# A nanobody against a stage 0 sporulation protein A homolog

The surface this nanobody covers is a largely nonpolar stretch of helix, flanked by charged residues and a proline-containing loop. It belongs to a stage 0 sporulation protein A homolog from Oscillospiraceae. All structures and binding effects here are inferred by computation rather than observed.

Target sequence: MEILLVDDERLARACTQSMLEEILSGVEVRFHHASTAAQALEWLEDRGAPDLAIVDYKMPKCSGLELVERAGPCCPGTVWVLLSGYDLADERSRIEAAGVRFTLSKPAGVEEFSTVVSHIWGNGGAMP

Starting nanobody: QVQLVETGGGLVQAGGSLRLSCAASGNISSIKVYGWFRQAPGKQRELVAAILDNGNTVYADSVKGRFTISRDNTKGSVYLQMNSLKPEDTAVYYCAALTGSYNYDEFDYWGRGTQVTVSS

Co-folded model of the target and the binder:
Amino acid sequence: MEILLVDDERLARACTQSMLEEILSGVEVRFHHASTAAQALEWLEDRGAPDLAIVDYKMPKCSGLELVERAGPCCPGTVWVLLSGYDLADERSRIEAAGVRFTLSKPAGVEEFSTVVSHIWGNGGAMP
Amino acid sequence: QVQLVETGGGLVQAGGSLRLSCAASGNISSIKVYGWFRQAPGKQRELVAAILDNGNTVYADSVKGRFTISRDNTKGSVYLQMNSLKPEDTAVYYCAALTGSYNYDEFDYWGRGTQVTVSS
């Protein structure tokens, strides 16, 4: 299972990884880190699509929503999760059109990420 | 309900070393993340290093390979070993703690800071 974490804050990515490691205990998972949308796009071109991508909305130069808009067509099997500290009600049409499966409000914790994981695997997907 | 006290700051010549200590007291078992931050005059406070209670560490690019964060969970102490110090490392260094969960947004508790001055 391949997970991509995109956030310009290293500590935020480390905390998210630690939460997912607890939720996915006993599952073989590889985490990939990007601090910018550009780094994320390079990784996607090189390595192909992850199973899950967790993307921070607010990043310098290129927002997480813009990243999903650009990458989504090339990653049809990827579950896209957008993290935001902002109310994104005005962006709902763009979020849906981009193919974002989940939008989580910051701070997102174990309960929120457990819900995401359960929808991915609980809907007939086998947990690895 | 957590208090943090930094020690170990001071004046050191470029290329030298310092070891910062942060003593935590109170409900230290609730601490999930310790962080070291620094603020130079006229600049914004920035993360230097963090250590999670599972042992994972994070470093700023400007200090990676030179600084090492470590912790003693039984004593509630966290340390920052600073080697190969440069004048641009001059700042007030703050210890911080996040409690309860990894729900990172803001650190809950902060020390008063300790001054580090690196002379040319």

Numbering is sequential along each chain, not by an antibody scheme. Initially, the binder's CDR2 meets target Arg10, Leu11, Ala14 and Ser18, while CDR3 covers target Leu11, Ala12, Cys15, Ser18, Met19 and Pro107. Each variant carries replacements in the binder and is compared with the parent sequence, the best design up to that point.

## 1. Ser101Tyr + Asn103Tyr

The predicted interaction between the target and the Ser101Tyr + Asn103Tyr variant benefits. Binder Ser101 had no stable contact, and Asn103 only grazed the target. In a shifted pose, Tyr101 lies against target Cys15, Ser18 and Met19, and Tyr103 against Leu11, Ala12 and Cys15. Broad rings plausibly cover this nonpolar helix better than small polar groups. Both replacements enter the parent sequence.

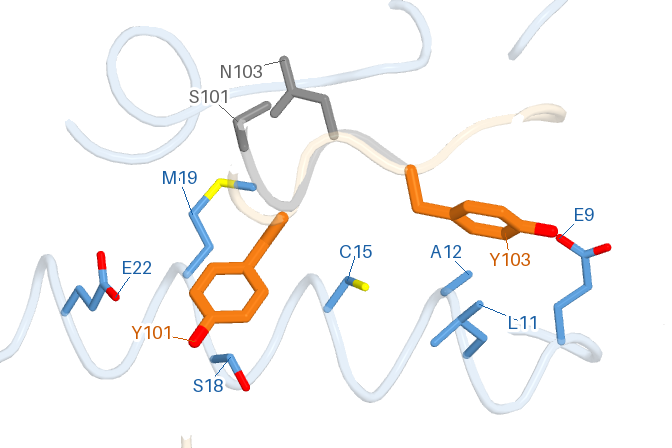
Ser101Tyr + Asn103Tyr, with old side chains in gray, new ones in orange, and target residues including Leu11, Cys15 and Met19 in blue. Each close-up shows one of several predicted models, with close polar atoms joined by dashes; the description keeps to bonds found in a majority of the models.

## 2. Ala50Leu + Tyr101Lys + Tyr102Gln

As for Ala50Leu + Tyr101Lys + Tyr102Gln, the binder is predicted to bind far worse. No reliable pose emerges. Binder Ala50 had touched target Leu11, and both tyrosines had touched Met19. Trading rings for flexible, polar chains may undo that packing. The parent sequence stays.

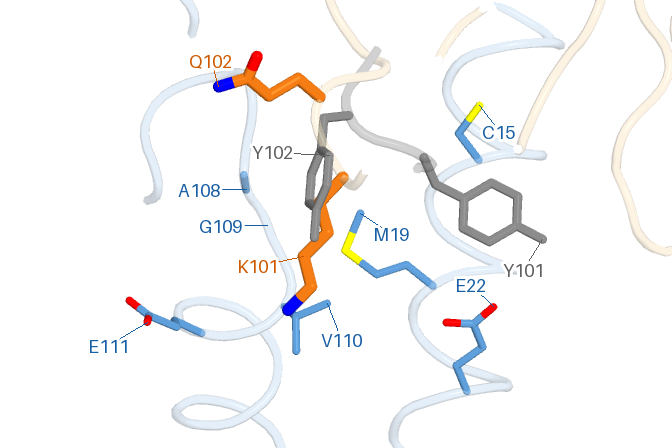
Tyr101Lys and Tyr102Gln, overlaid on the parent pose near target Cys15, Met19 and Gly109.

## 3. Asn54Thr + Tyr104Ala

Modelled engagement of the target by the Asn54Thr + Tyr104Ala variant wanes sharply. Binder Thr54 only brushes target Ser18, where asparagine made a hydrogen bond. Ala104 loses the tyrosine's contacts with target Gly85, Lys106 and Pro107, presumably because a methyl group cannot reach them. Neither replacement is kept.

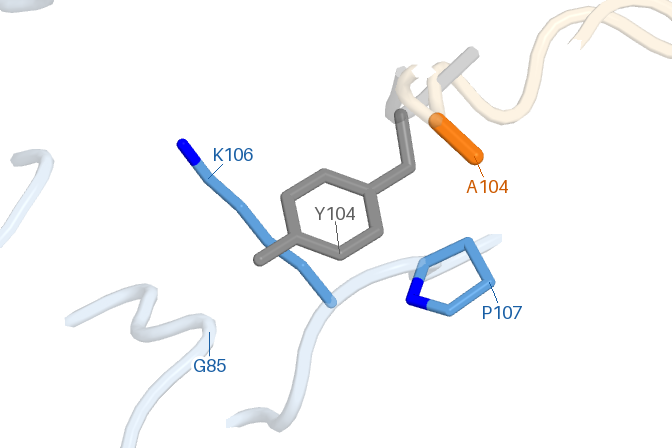
Tyr104Ala beside target Gly85, Lys106 and Pro107.

## 4. Tyr101Arg + Tyr103Arg

The binder with Tyr101Arg + Tyr103Arg is a much weaker predicted hit than the parent sequence. The pose moves, and both positions leave the helix face: binder Arg101 forms a salt bridge with target Glu112, and Arg103 rests on Pro107. The ion pair seems a poor substitute for aromatic packing, and the variant is dropped.

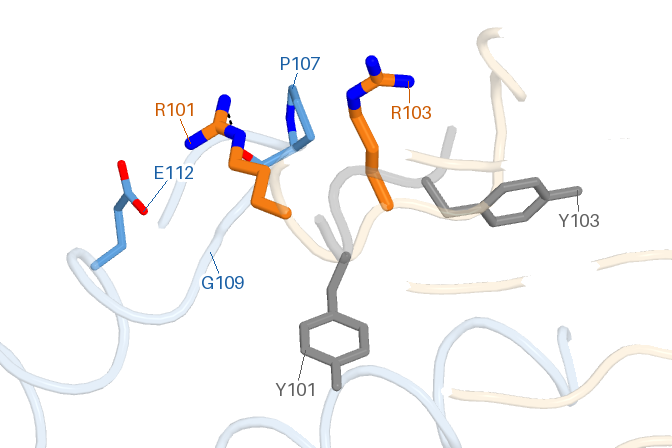
Tyr101Arg + Tyr103Arg near target Pro107, Gly109 and Glu112, with the old binder overlaid on the new pose.

## 5. Val58Phe + Tyr59Met + Tyr101Phe

My read on Val58Phe + Tyr59Met + Tyr101Phe is a large loss in predicted affinity. The variant cannot be placed with confidence. Binder Val58 had sat against target Arg10 and Leu11, and the Tyr59 backbone had hydrogen-bonded to Arg10. Phe58 might crowd that spot, or the missing hydroxyl at 101 might matter. The parent sequence stands.

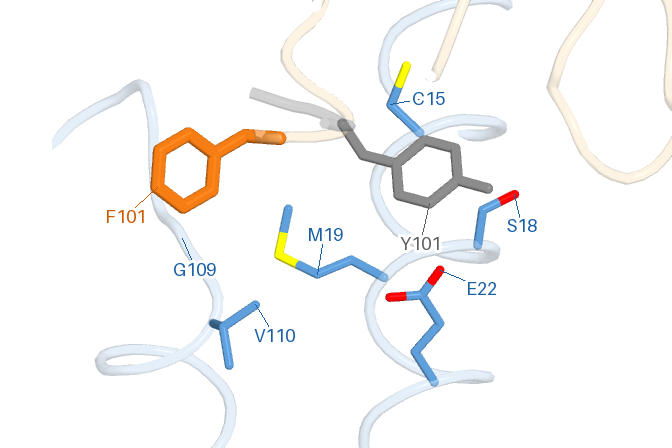
Tyr101Phe, overlaid on the parent pose near target Cys15, Ser18, Met19 and Glu22.

## 6. Leu52Gly + Tyr101Gln

The computed interaction between the target and the Leu52Gly + Tyr101Gln variant suffers greatly. Its pose is uncertain. Glycine removes the binder side chain that covered target Ala14, while glutamine offers Cys15 and Met19 less nonpolar surface than tyrosine. Either could contribute, and neither is retained.

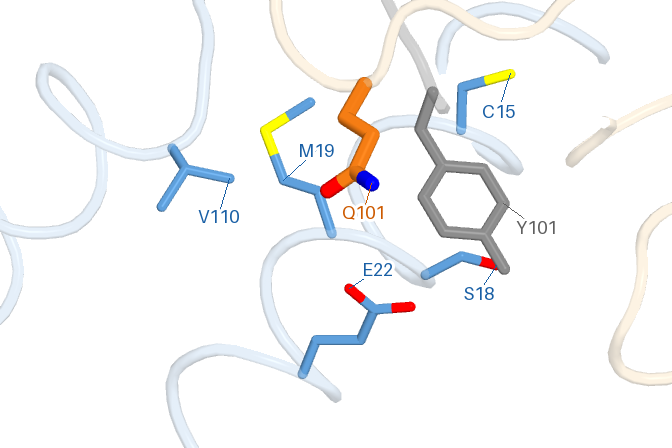
Tyr101Gln, overlaid on the parent pose beside target Cys15, Ser18 and Met19.

## 7. Asn54Phe + Tyr104Leu

With Asn54Phe + Tyr104Leu, the binder is expected to bind much worse. Binder Phe54 leans on target Glu22 and gives up the hydrogen bond to Ser18. Leu104 still meets target Lys106 and Pro107 but misses Gly85. The lost polar bond or the missing ring may be responsible. The parent sequence is unchanged.

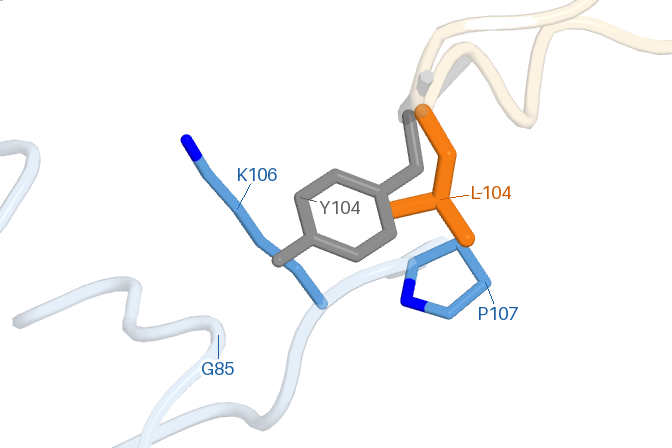
Tyr104Leu next to target Gly85, Lys106 and Pro107.

## 8. Tyr101Phe + Tyr104Arg + Phe107Tyr

Predicted engagement by the Tyr101Phe + Tyr104Arg + Phe107Tyr variant falls steeply. No dependable pose remains. Binder Arg104 would bring positive charge toward target Lys106, and Tyr107 would add a hydroxyl to a ring that touched target Leu11. These possibilities cannot be separated from the change at 101. The variant is set aside.

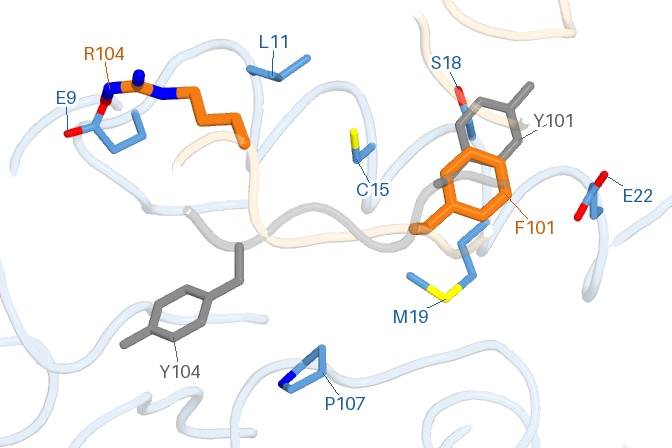
Tyr101Phe and Tyr104Arg, with target Leu11, Cys15, Met19 and Pro107.

## 9. Leu52Phe + Tyr101Leu

The binder with Leu52Phe + Tyr101Leu is a far weaker hit in the prediction. Binder Phe52 spreads from target Ala14 onto Leu11, Cys15 and Ser18, while Leu101 keeps Ser18 and Met19 but loses Cys15. Binder Tyr103 gains contacts, including a hydrogen bond to target Asp7. However, binder Lys32 loses its salt bridge to target Glu22, and Asn54 its bond to Ser18. The added packing apparently fails to compensate, so the parent sequence remains.

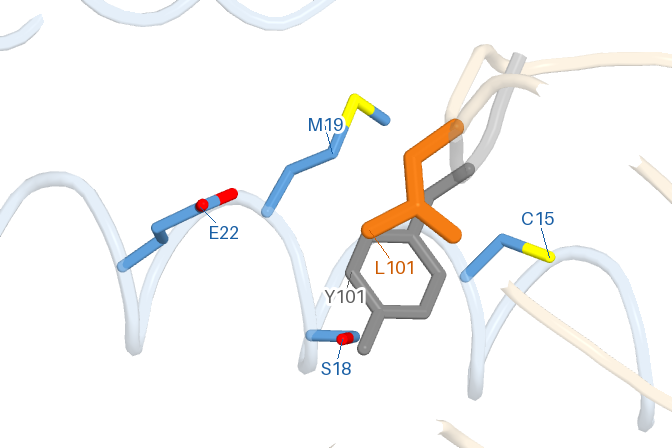
Tyr101Leu against target Cys15, Ser18, Met19 and Glu22.

## 10. Tyr101Asn + Tyr103Leu

I read Tyr101Asn + Tyr103Leu as a major loss in modelled affinity. The pose is unresolved. Both binder rings that covered the target helix from Leu11 to Met19 give way to smaller side chains, which probably cannot span it. Neither replacement goes forward.

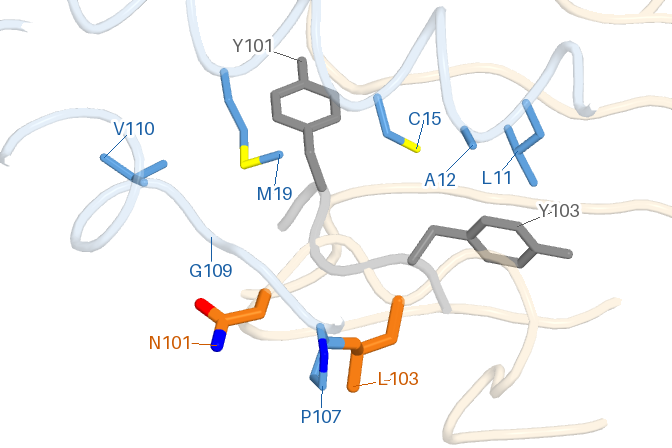
Tyr101Asn + Tyr103Leu, with target Leu11, Ala12, Cys15 and Met19.

## 11. Ala50Leu + Leu98Phe + Tyr101Asn

The predicted interaction with the Ala50Leu + Leu98Phe + Tyr101Asn variant suffers badly. No convincing placement is found. The binder gains bulk at 50, beside target Leu11, and at 98, which had only skimmed Cys15. Crowding is possible, but the loss of Tyr101 is shared with several other weakened variants. The parent sequence holds.

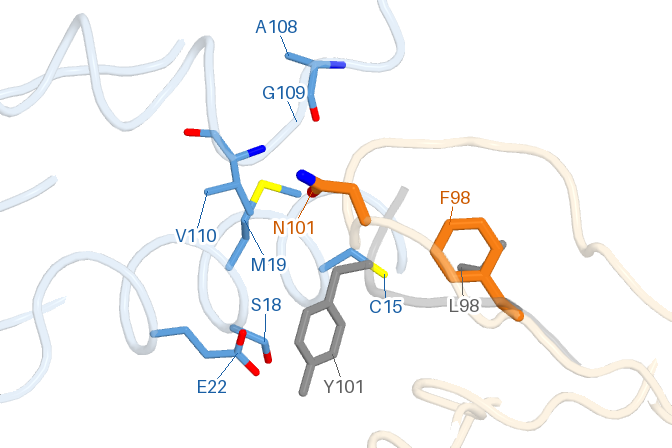
Leu98Phe and Tyr101Asn, overlaid on the parent pose near target Cys15, Ser18 and Met19.

## 12. Asn54Ser + Tyr102Ala

As for Asn54Ser + Tyr102Ala, the binder is predicted to bind better. Binder Ser54 preserves the hydrogen bond to target Ser18. Ala102 settles on target Pro107, whereas the tyrosine touched Met19 and Gly109. Binder Leu52 now reaches target Cys15, and Tyr101 reaches Glu22, suggesting that less bulk lets the neighbors seat more closely. Both replacements join the parent sequence.

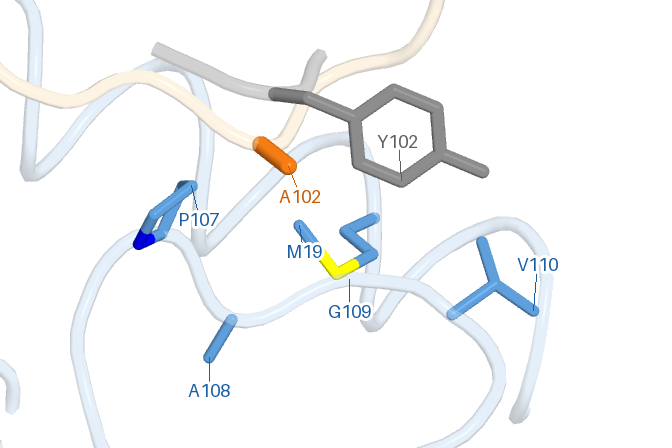
Tyr102Ala beside target Met19, Pro107 and Gly109.

## 13. Asp53Asn + Ser54Asn + Thr99Leu

Computed engagement by the Asp53Asn + Ser54Asn + Thr99Leu variant is essentially unchanged. Binder positions 53 and 99 make no lasting target contact before or after, and Asn54 bonds to target Ser18 just as serine does. This hints that the previous gain owed more to Ala102. The parent sequence is kept.

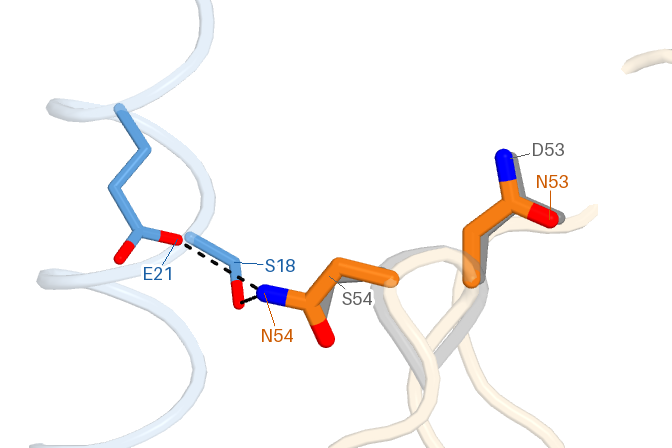
Asp53Asn and Ser54Asn near target Ser18 and Glu21.

## 14. Asn56Asp + Gly100Asn + Asp105Glu

The binder with Asn56Asp + Gly100Asn + Asp105Glu is a stronger predicted hit than the parent sequence. Binder Glu105, one carbon longer than aspartate, forms a new salt bridge with target Lys106. Position 56 loses a faint touch on target Ala14, and 100 still has no steady contact. Binder Tyr104 takes over target Leu11 and Ala12 from Tyr103, which moves to Pro107, while Tyr101 loses Glu22. Either the bridge or the repacking could help. All three replacements are carried forward.

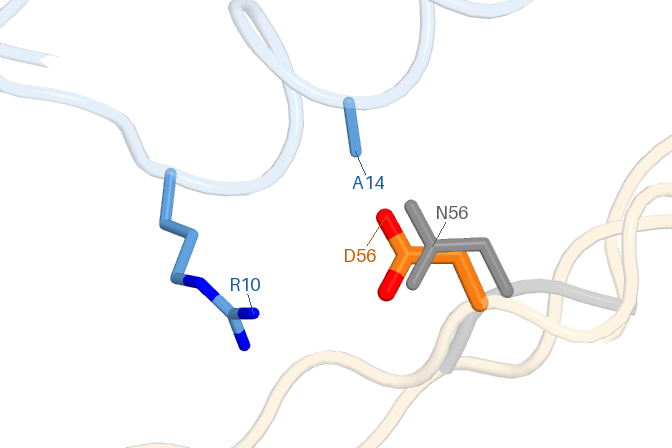
Asn56Asp near target Arg10 and Ala14.

## 15. Val58Ala + Glu105Asp

My read on Val58Ala + Glu105Asp is probably no real difference in predicted affinity. Binder Ala58 still touches target Arg10 and Leu11. Asp105 loses the bridge to target Lys106 and lies near the like-charged Glu9, with little apparent cost, so the bridge alone is unlikely to explain the previous gain. The parent sequence stays.

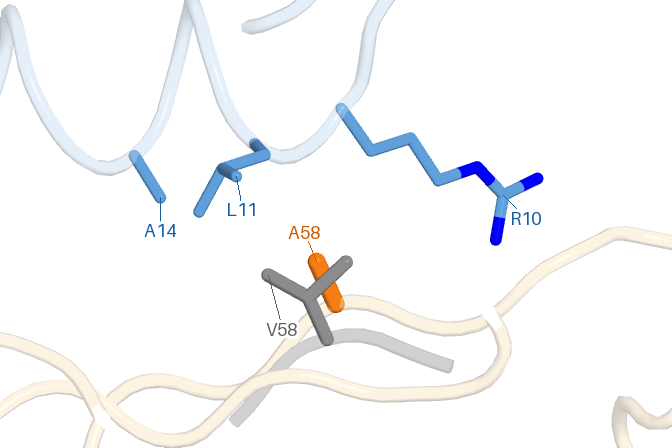
Val58Ala beside target Arg10, Leu11 and Ala14.

## 16. Ala102Tyr + Tyr103Asn

The modelled interaction between the target and the Ala102Tyr + Tyr103Asn variant suffers heavily. Binder Tyr102 extends from target Pro107 onto Met19, Ala108 and Gly109, Asn103 stays on Pro107, and Tyr101 regains Glu22. These contacts do not explain the decline, although bulk at 102 may strain the binder's loop. The variant is discarded.

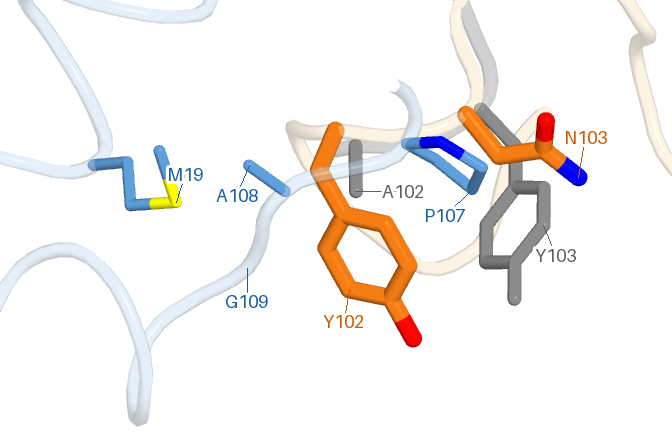
Ala102Tyr + Tyr103Asn, with target Met19, Pro107, Ala108 and Gly109.

## 17. Tyr103Asn + Glu105Asp

With Tyr103Asn + Glu105Asp, the binder is expected to bind about as well as before. Binder Asn103 only grazes target Pro107, Ala102 loses that contact, and Asp105 again trades the Lys106 bridge for proximity to Glu9. Since Asn103 is tolerated here, Tyr102 is the likelier cause of the preceding decline. The parent sequence is retained.

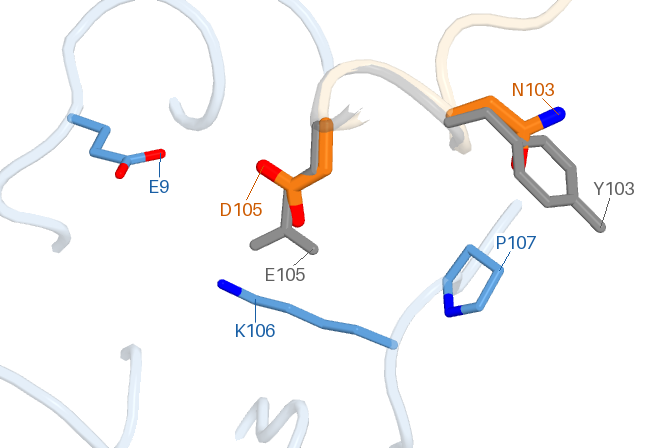
Tyr103Asn + Glu105Asp near target Glu9, Lys106 and Pro107.

## The best design and what the target favors

Variant 14 is the best overall, with a confidently modelled interface and far better predicted binding than the start. It carries Asn54Ser + Asn56Asp + Gly100Asn + Ser101Tyr + Tyr102Ala + Asn103Tyr + Asp105Glu.

Final nanobody: QVQLVETGGGLVQAGGSLRLSCAASGNISSIKVYGWFRQAPGKQRELVAAILDSGDTVYADSVKGRFTISRDNTKGSVYLQMNSLKPEDTAVYYCAALTNYAYYEEFDYWGRGTQVTVSS

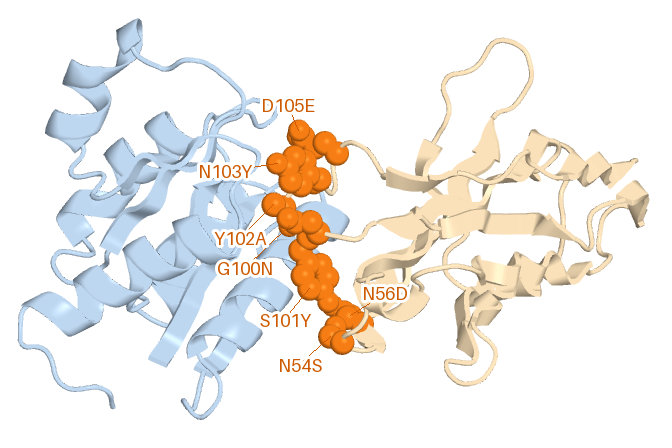
The final complex, with the target in pale blue, the binder in pale orange, and side chains that differ from the start as orange spheres.

The predictions favor aromatic cover of the target helix: binder Tyr101 over Cys15, Ser18 and Met19, and Tyr104 over Leu11, Ala12 and Cys15. Every variant replacing either tyrosine fares far worse, even with phenylalanine at 101, though each also carries other replacements. Binder Leu47, Val58 and Phe107 add nonpolar contact with target Leu11, and Leu52 covers Ala14 and Cys15.

Small side chains appear to suit the neighboring binder positions: alanine at 102, valine or alanine at 58, and serine or asparagine at 54, where either can bond to target Ser18. Binder Lys32 and Glu105 pair with target Glu22 and Lys106, but the latter bridge seems dispensable, as does the ring at 103 in the final design.

The predictions argue against losing the tyrosines at 101 and 104, putting positive charge in their place, or restoring bulk at 102. More tentatively, they also disfavor larger side chains at 50, 52 and 58.